Refining a minibinder against a Sphingomonas DOMON-like protein

The target was a DOMON-like domain-containing protein from Sphingomonas sp.: MSVIANRPARNELGFRFFIEGDIRELEIPAPEHPSDQFRRDALWRSTCFEAFVRPSGDSTYFETNLSPAGHWAAYQFDGYRAAMRDAAASHRWFRSDSRRPNHYNISGDFLFDDLKSDRERWRVNLTAIIEETDGTKSYWALAHAPGPPDFHNPDCFIATLPAPGRT

The starting binder had 64 residues: MEILETILDEIKKIKDKDGEEWLHLIYTVKIKDDNGEIKEVPVEMIRKASDKKPPFRLAQELEN

The two are predicted to dock like this:
Amino acid sequence: MSVIANRPARNELGFRFFIEGDIRELEIPAPEHPSDQFRRDALWRSTCFEAFVRPSGDSTYFETNLSPAGHWAAYQFDGYRAAMRDAAASHRWFRSDSRRPNHYNISGDFLFDDLKSDRERWRVNLTAIIEETDGTKSYWALAHAPGPPDFHNPDCFIATLPAPGRT
Amino acid sequence: MEILETILDEIKKIKDKDGEEWLHLIYTVKIKDDNGEIKEVPVEMIRKASDKKPPFRLAQELEN
């Protein structure tokens, strides 16, 4: 598995996860209907692709969740797991592709509507929960802290996305 | 876009406060992006050591 991310606009996050291997053993259900891509809680209970964004030097951060079916969520926190609530965010577009044998790609794009500032570089972790058909789970990230998986640990927000400038 | 190479850099075993053991695998993944540029991405995976089933096969394992 690997991942890339970009910041096309100051308030916009794009990411793409891609998996090579025997995807038949993974819980990656396709969308049930092309228009049935809703904001939903508890997507982490199965396969879920996630991004954590710290947009400034304060402790505020965001979590975005994207399911293989195209359902999404976005949350805001005032500090490590603190004051969790729905973020003022929207999901612009979703794409998945499993047409090649042994390949899976999923992409999402999110807008954040209520940032205090958009001129600073973002600190980011890109994470996934992968559930297999037998119910076993693995926890993937750019970085993990020692111990059980904890995607919220700010020491793991090791990627940076510069603010798109005047370009 | 494609994975060119997956390097397993380290395997750790970590016990939590409840006595559960976790495997922590640390990879460097070489990719070729849509522009043909080669990039290295750090990727880490954690799973319960008690799970007897191996994770889904990595790209390097598929070559065998």

The site consisted mostly of target strands and loops. The binder's third strand paired with the backbone of target Y139 and A141, while its fourth laid F56 and L58 against target W140. Binder W22 met the target loop at P148 and P149. Every structure and outcome here came from computation, with nothing measured in an assay.

Round 1 replaced I with L at position 31, V with F at 43 and E with L at 44. The old residues touched target F18, W140 and A141/A143/H144, respectively. The predicted hold was looser than the starting design's. F43 reached more of the target, but L31 left F18 and L44 lacked the hydrogen bond to the H144 backbone, losses that may have outweighed the gain.

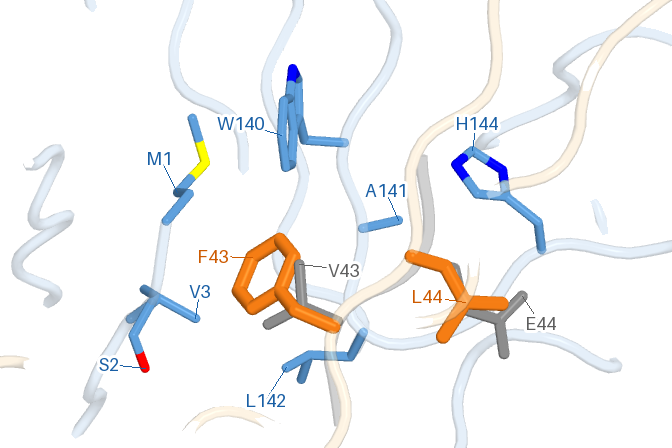
V to F at 43 and E to L at 44 near target W140, A141 and H144, with old side chains gray, new ones orange and target residues blue. The close-ups each come from a single predicted structure, whose polar contacts are dashed; the text counts only contacts that most of the models share.

Round 2 tried V to L at position 41, which grazed the target, and M to Y at 45, which lay against target S138 and W140. This binder was predicted to stick far worse than the starting design. Y45 kept W140 but lost S138, perhaps because a rigid ring fitted less easily than flexible methionine.

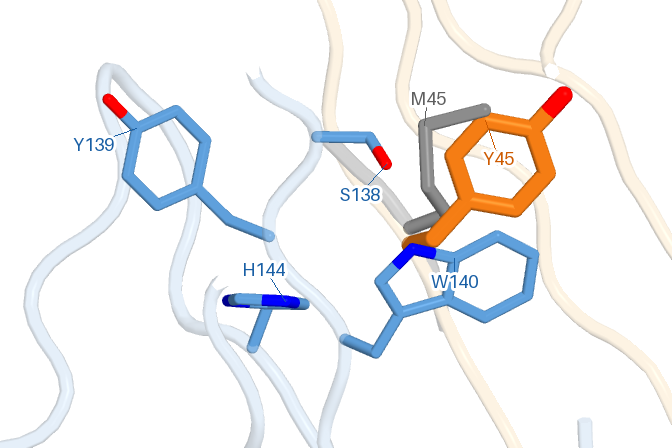
M to Y at 45 beside target S138 and W140.

Round 3 made I to L at position 3 and L to V at 58. Binder I3 touched target M1, S2, F18 and E20, and binder L58 touched W140. Modelled binding was weaker. V58 still reached W140, but L3 retained only F18 and lost a backbone hydrogen bond to E20, a plausible cost.

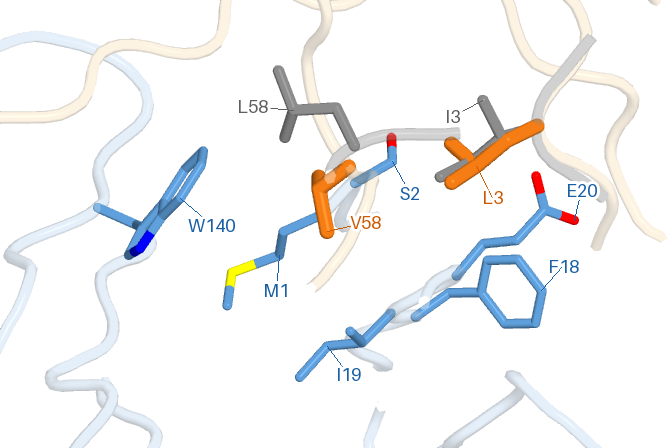
I to L at 3 and L to V at 58 near target F18, E20 and W140.

Round 4 combined D to N at position 9, away from the interface, with L to M at 58, beside target W140. The variant was the stronger predicted binder and became the best design so far. M58 added target M1 to its contacts, while N9 touched nothing. Methionine's longer reach may have helped, though the two replacements were never separated.

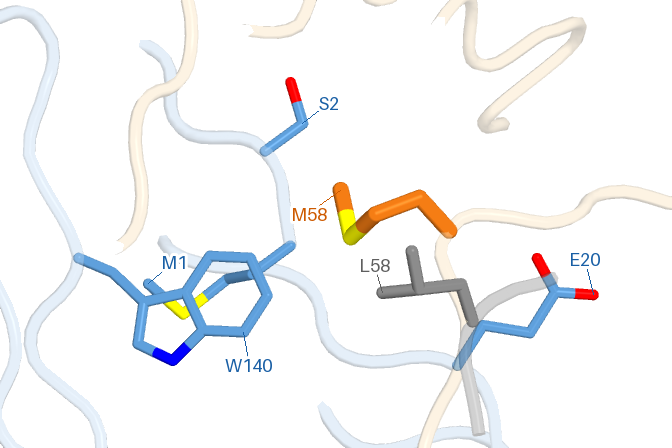
L to M at 58 near target M1 and W140.

Round 5, built on that design, tried Y to F at position 27, M to S at 45 and Q to M at 60. Binder Y27 brushed target W140, M45 met S138 and W140, and Q60 had no lasting partner. The variant was expected to bind much less strongly. S45 lost S138, F27 still only brushed W140, and M60 found no partner. These modest changes hardly explained so large a drop.

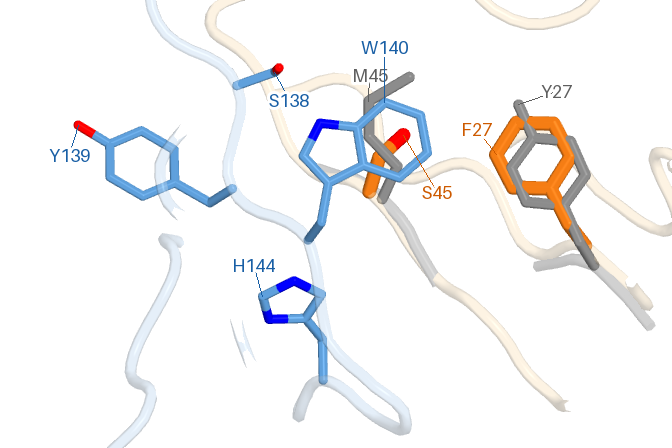
M to S at 45 and Y to F at 27 near target S138 and W140.

Round 6 made W to Y at position 22, M to F at 45 and P to F at 55. Binder W22 rested on target P148 and P149, M45 on S138 and W140, and P55 on E25, L26 and E132, with a backbone bond to D22. The set was predicted to be highly detrimental. The binder could not be placed reliably, so no single cause could be identified.

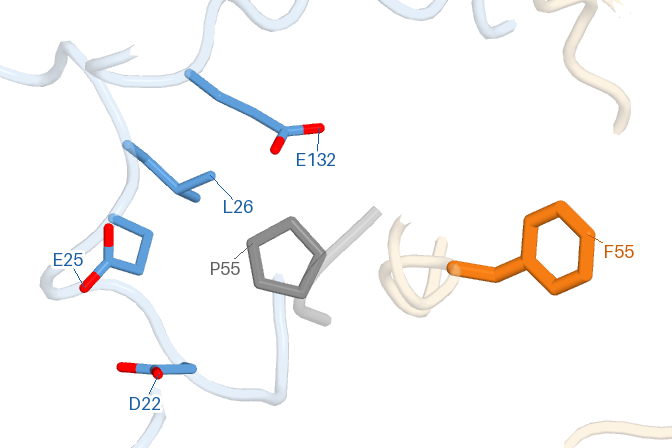
P to F at 55, laid onto the earlier pose, near target D22, E25, L26 and E132.

Round 7 tried E to H at position 44, M to I at 58 and A to Y at 59. The old residues met target A141/A143/H144, M1/W140 and, faintly, E20. The computed hold loosened. H44 preserved both hydrogen bonds at its position, but I58 lost target M1 and Y59 made no lasting contact. The shorter, branched isoleucine may have contributed.

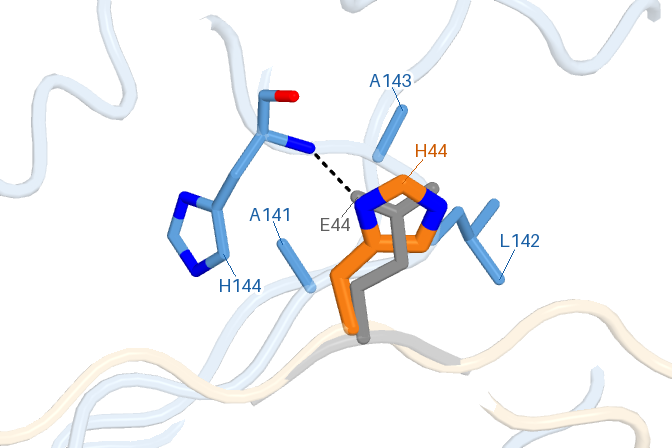
E to H at 44 beside target A141 through H144.

Round 8 replaced I with N at position 14, M with H at 45 and P with I at 54. Binder I14 touched target P146 and G147, M45 touched S138 and W140, and P54 skimmed E132 and S138. This binder was predicted to stick far worse than the best design so far. H45 kept both partners, N14 lost P146, and I54 lay clear of the target. Putting polar groups on nonpolar surfaces may have been costly.

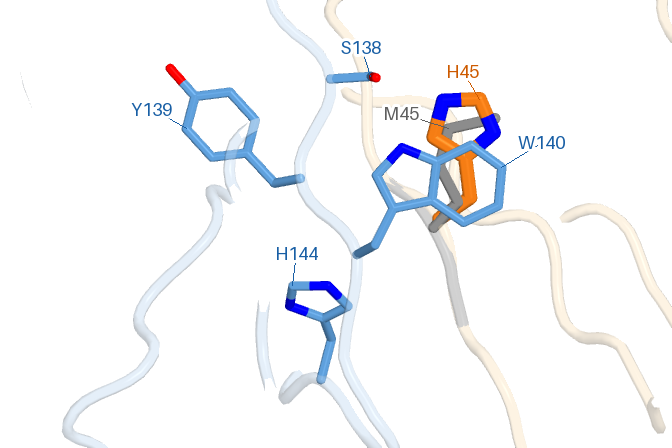
M to H at 45 beside target S138 and W140.

Round 9 paired V to I at position 41, at the interface's fringe, with M to S at 45, against target S138 and W140. Modelled binding weakened. I41 remained marginal and S45 touched only W140, suggesting that the small serine left some surface uncovered in this pose.

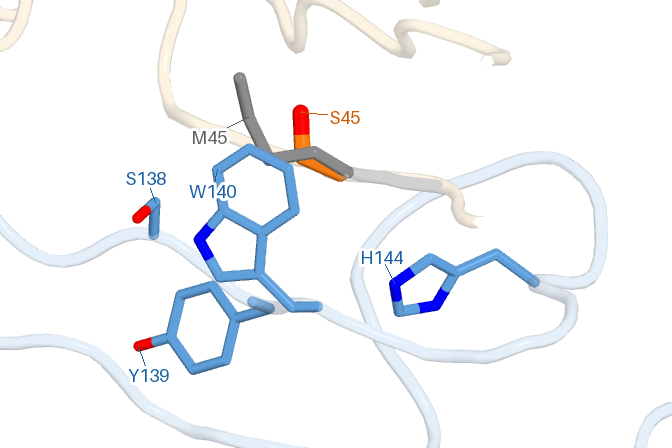
M to S at 45 near target S138 and W140.

Round 10 made I to V at position 46, F to L at 56 and M to A at 58. Binder I46 paired with target Y139 and touched H144 and P149, F56 sat among I19, G21, L26, I130 and W140, and M58 met M1 and W140. The variant was predicted to be about as strong as the best design so far, which was retained. V46 lost P149, and both L56 and A58 lost their lasting contacts. The contacts did not explain this tolerance.

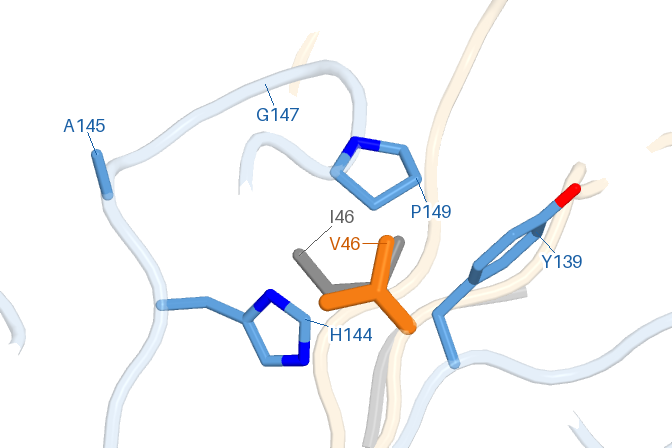
I to V at 46 near target Y139, H144 and P149.

Round 11 tried P to I at position 54, which skimmed target E132 and S138, and M to F at 58, which touched target M1 and W140. The variant was expected to bind less strongly. F58 exchanged M1 for I19, and binder P55 lost its backbone bond to target D22. Removing the neighboring proline may have disturbed that loop.

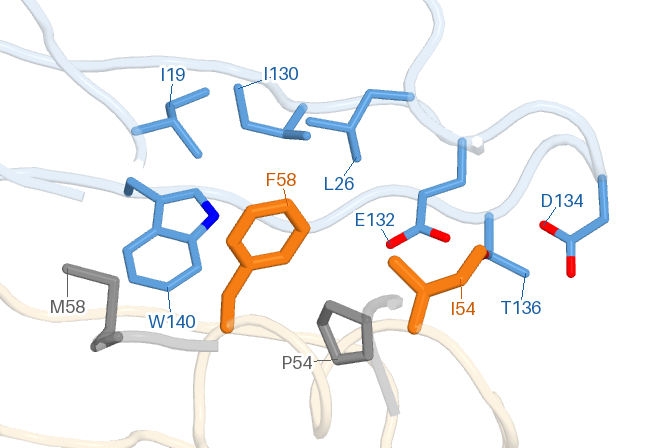
M to F at 58 and P to I at 54 near target I19, E132 and W140, with the old binder laid onto the new pose.

Round 12 made V to M at position 29, I to Y at 46 and M to K at 58. Binder V29 grazed target M1 and S2, I46 met Y139, H144 and P149, and M58 met M1 and W140. The set was computed to be strongly detrimental, and no dependable complex emerged. Crowding at 46 or a charge on the nonpolar patch at 58 could have been responsible.

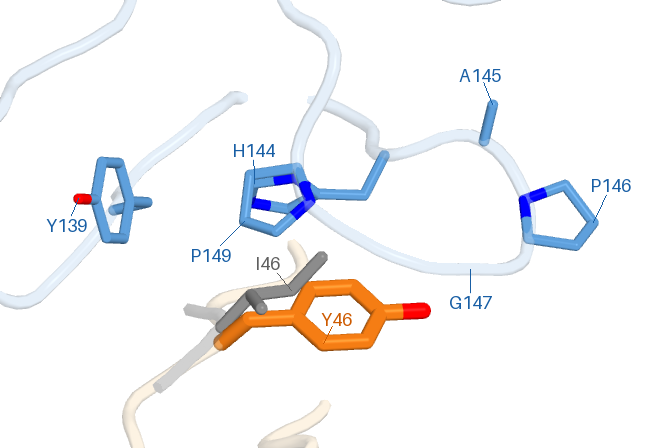
I to Y at 46 near target Y139, H144 and P149.

Round 13 combined I to T at position 7, which had no lasting target contact, with M to S at 45, beside target S138 and W140. The predicted hold was looser. T7 stayed clear of the target and S45 again lost S138, which may have accounted for part of the decline.

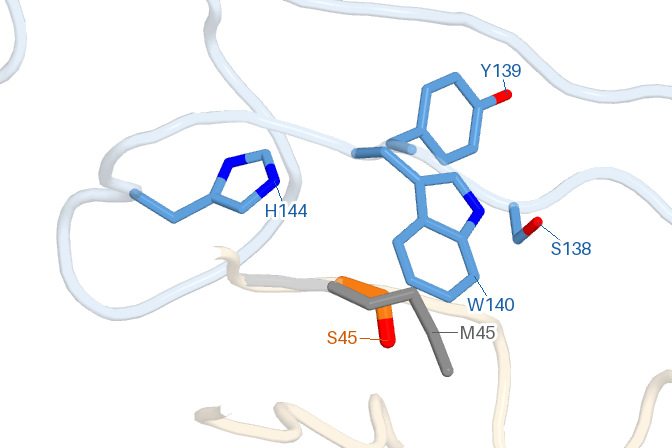
M to S at 45 beside target S138 and W140.

Round 14 made I to T at position 7, M to S at 45 and Q to M at 60. Of the old residues, only M45 held the target, at S138 and W140. This binder was predicted to stick better and became the best design so far. The pose shifted, and M60 settled among target F17, L126, W140, A141 and L142. Binder R57 gained a salt bridge to target E20, and the fourth strand now paired with target F18 and R16.

The only difference from round 13 was M60, so it earned the credit, probably by filling a hydrophobic pocket unsuited to polar glutamine. Context mattered, however. In round 5, with F27 and I7 in the binder, the same S45 and M60 had not produced this fit.

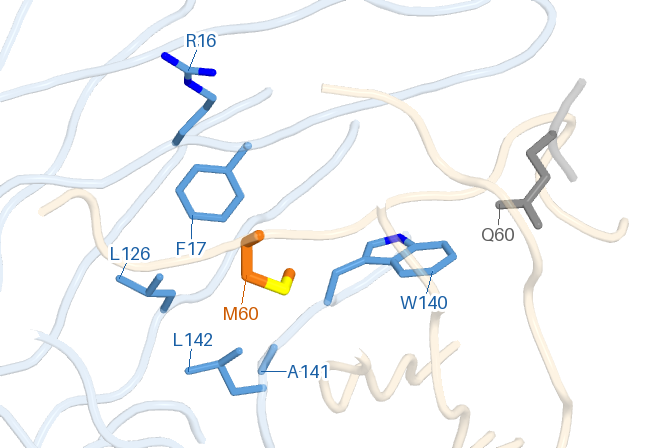
Q to M at 60 among target F17, L126, W140 and L142, with the old binder laid onto the new pose.

Round 15, built on the new design, tried H to F at position 24, E to F at 44 and E to W at 61. Binder H24 touched target H144, E44 bonded to A141 and H144, and E61 paired with the R16 backbone. Modelled binding was much weaker. F24 kept its partner, but the hydrogen bonds at 44 and 61 vanished, as did binder E63's bond to target G14. The bulky rings may have disrupted pairing along both strands.

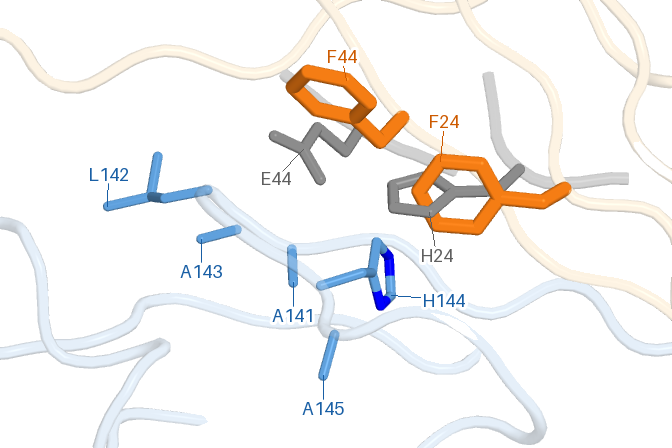
E to F at 44 and H to F at 24 near target A141 and H144.

Round 16 made M to R at position 1, which touched target F18, and M to Y at 60, which filled the pocket by target F17 and L126. The variant was by far the weaker predicted binder. R1 kept F18, but Y60 lost the pocket, and binder A59 and E61 lost their backbone pairing. Tyrosine was probably too bulky or polar to anchor the strand there.

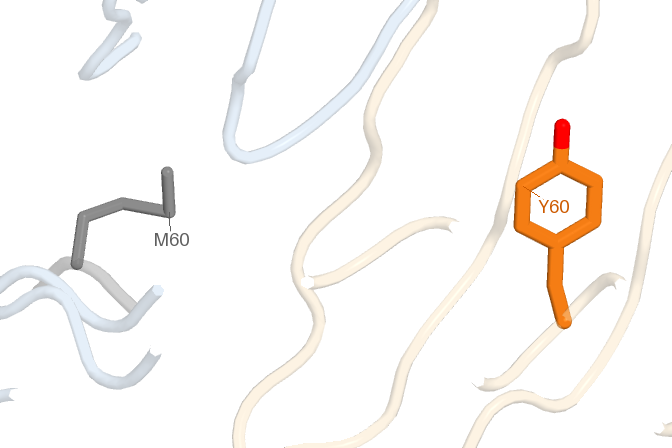
M to Y at 60, with the old binder laid onto the new pose and no target residue close enough to be drawn.

Round 17 replaced H with A at position 24, E with D at 40 and M with P at 58. Binder H24 met target H144, E40 had no lasting partner, and M58 now lay among target I19, A128, I130 and W140. The variant was expected to bind far less strongly and could not be positioned with confidence. Proline lacks a backbone NH and distorts strands, making it a plausible but unproven cause.

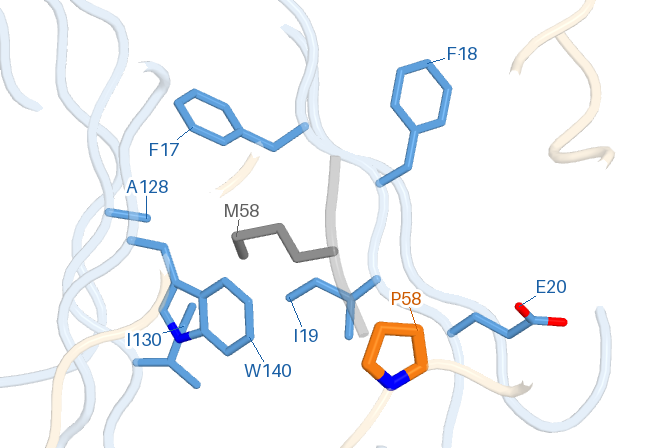
M to P at 58, laid onto the earlier pose, near target I19, A128, I130 and W140.

Round 18 tried P to E at position 42, E to D at 44 and E to R at 61. The old residues met target M1/V3, A141/A143/H144 and R16, respectively. The set was predicted to be detrimental. D44 and R61 kept their hydrogen bonds, but E42 left M1 and V3, and binder E63 lost its salt bridge to target R16. Lost nonpolar contact and a positive charge near R16 may both have mattered.

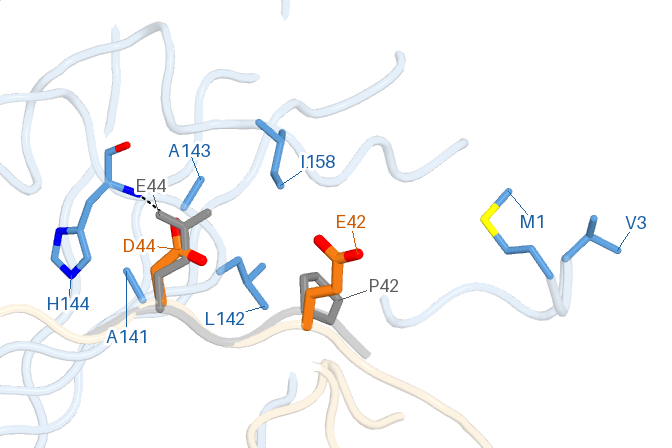
E to D at 44 and P to E at 42 near target M1, V3, A141 and H144.

Round 19 made D to A at position 34, F to W at 56 and E to D at 61. Binder D34 formed a salt bridge with target R16, F56 lay among I19, L26, I130 and W140, and E61 paired with R16. The computed hold was about the same, and the variant was not carried forward. W56 added target G21, D61 kept the backbone bond, and A34 lost the salt bridge. The changes may have been minor or may have offset one another.

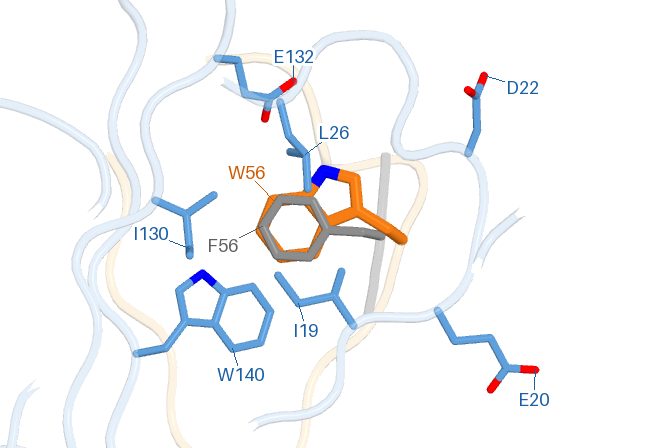
F to W at 56 near target I19, L26, I130 and W140.

The best design overall came from round 14 and was predicted to bind far better than the start, with a confidently modelled interface. It carried I to T at position 7, D to N at 9, M to S at 45, L to M at 58 and Q to M at 60: MEILETTLNEIKKIKDKDGEEWLHLIYTVKIKDDNGEIKEVPVESIRKASDKKPPFRMAMELEN

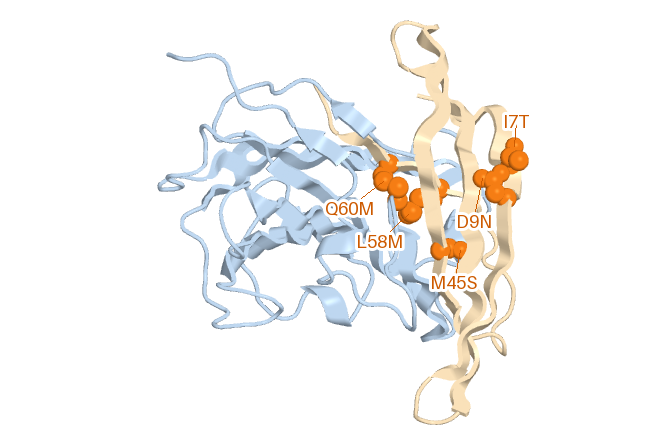
The final complex, with the target pale blue, the binder pale orange and side chains differing from the start as orange spheres.

The predictions favored a binder that paired with two target strands and covered the hydrophobic surface around target W140. Binder positions 44 and 46 bonded to target A141 and Y139, while 57, 59, 61 and 63 ran along target E20, F18, R16 and G14. The clearest side-chain preference was for flexible, nonpolar methionine at 60, with the caveat that its benefit depended on the surrounding sequence. The best design also had methionine at 58, an aromatic ring at 56, leucine at 62, and R57 and E63 opposite target E20 and R16.

Variants keeping the hydrogen bond from binder position 44 to target H144 could still fare poorly, but both that lost it were predicted to be weaker. Serine at 45 succeeded only alongside M60 in the shifted pose. Although most evidence came from combined replacements, the predictions argued against rings at 45, 46 and 60, lysine or proline at 58, and bulky aromatics at the strand-pairing positions 44 and 61.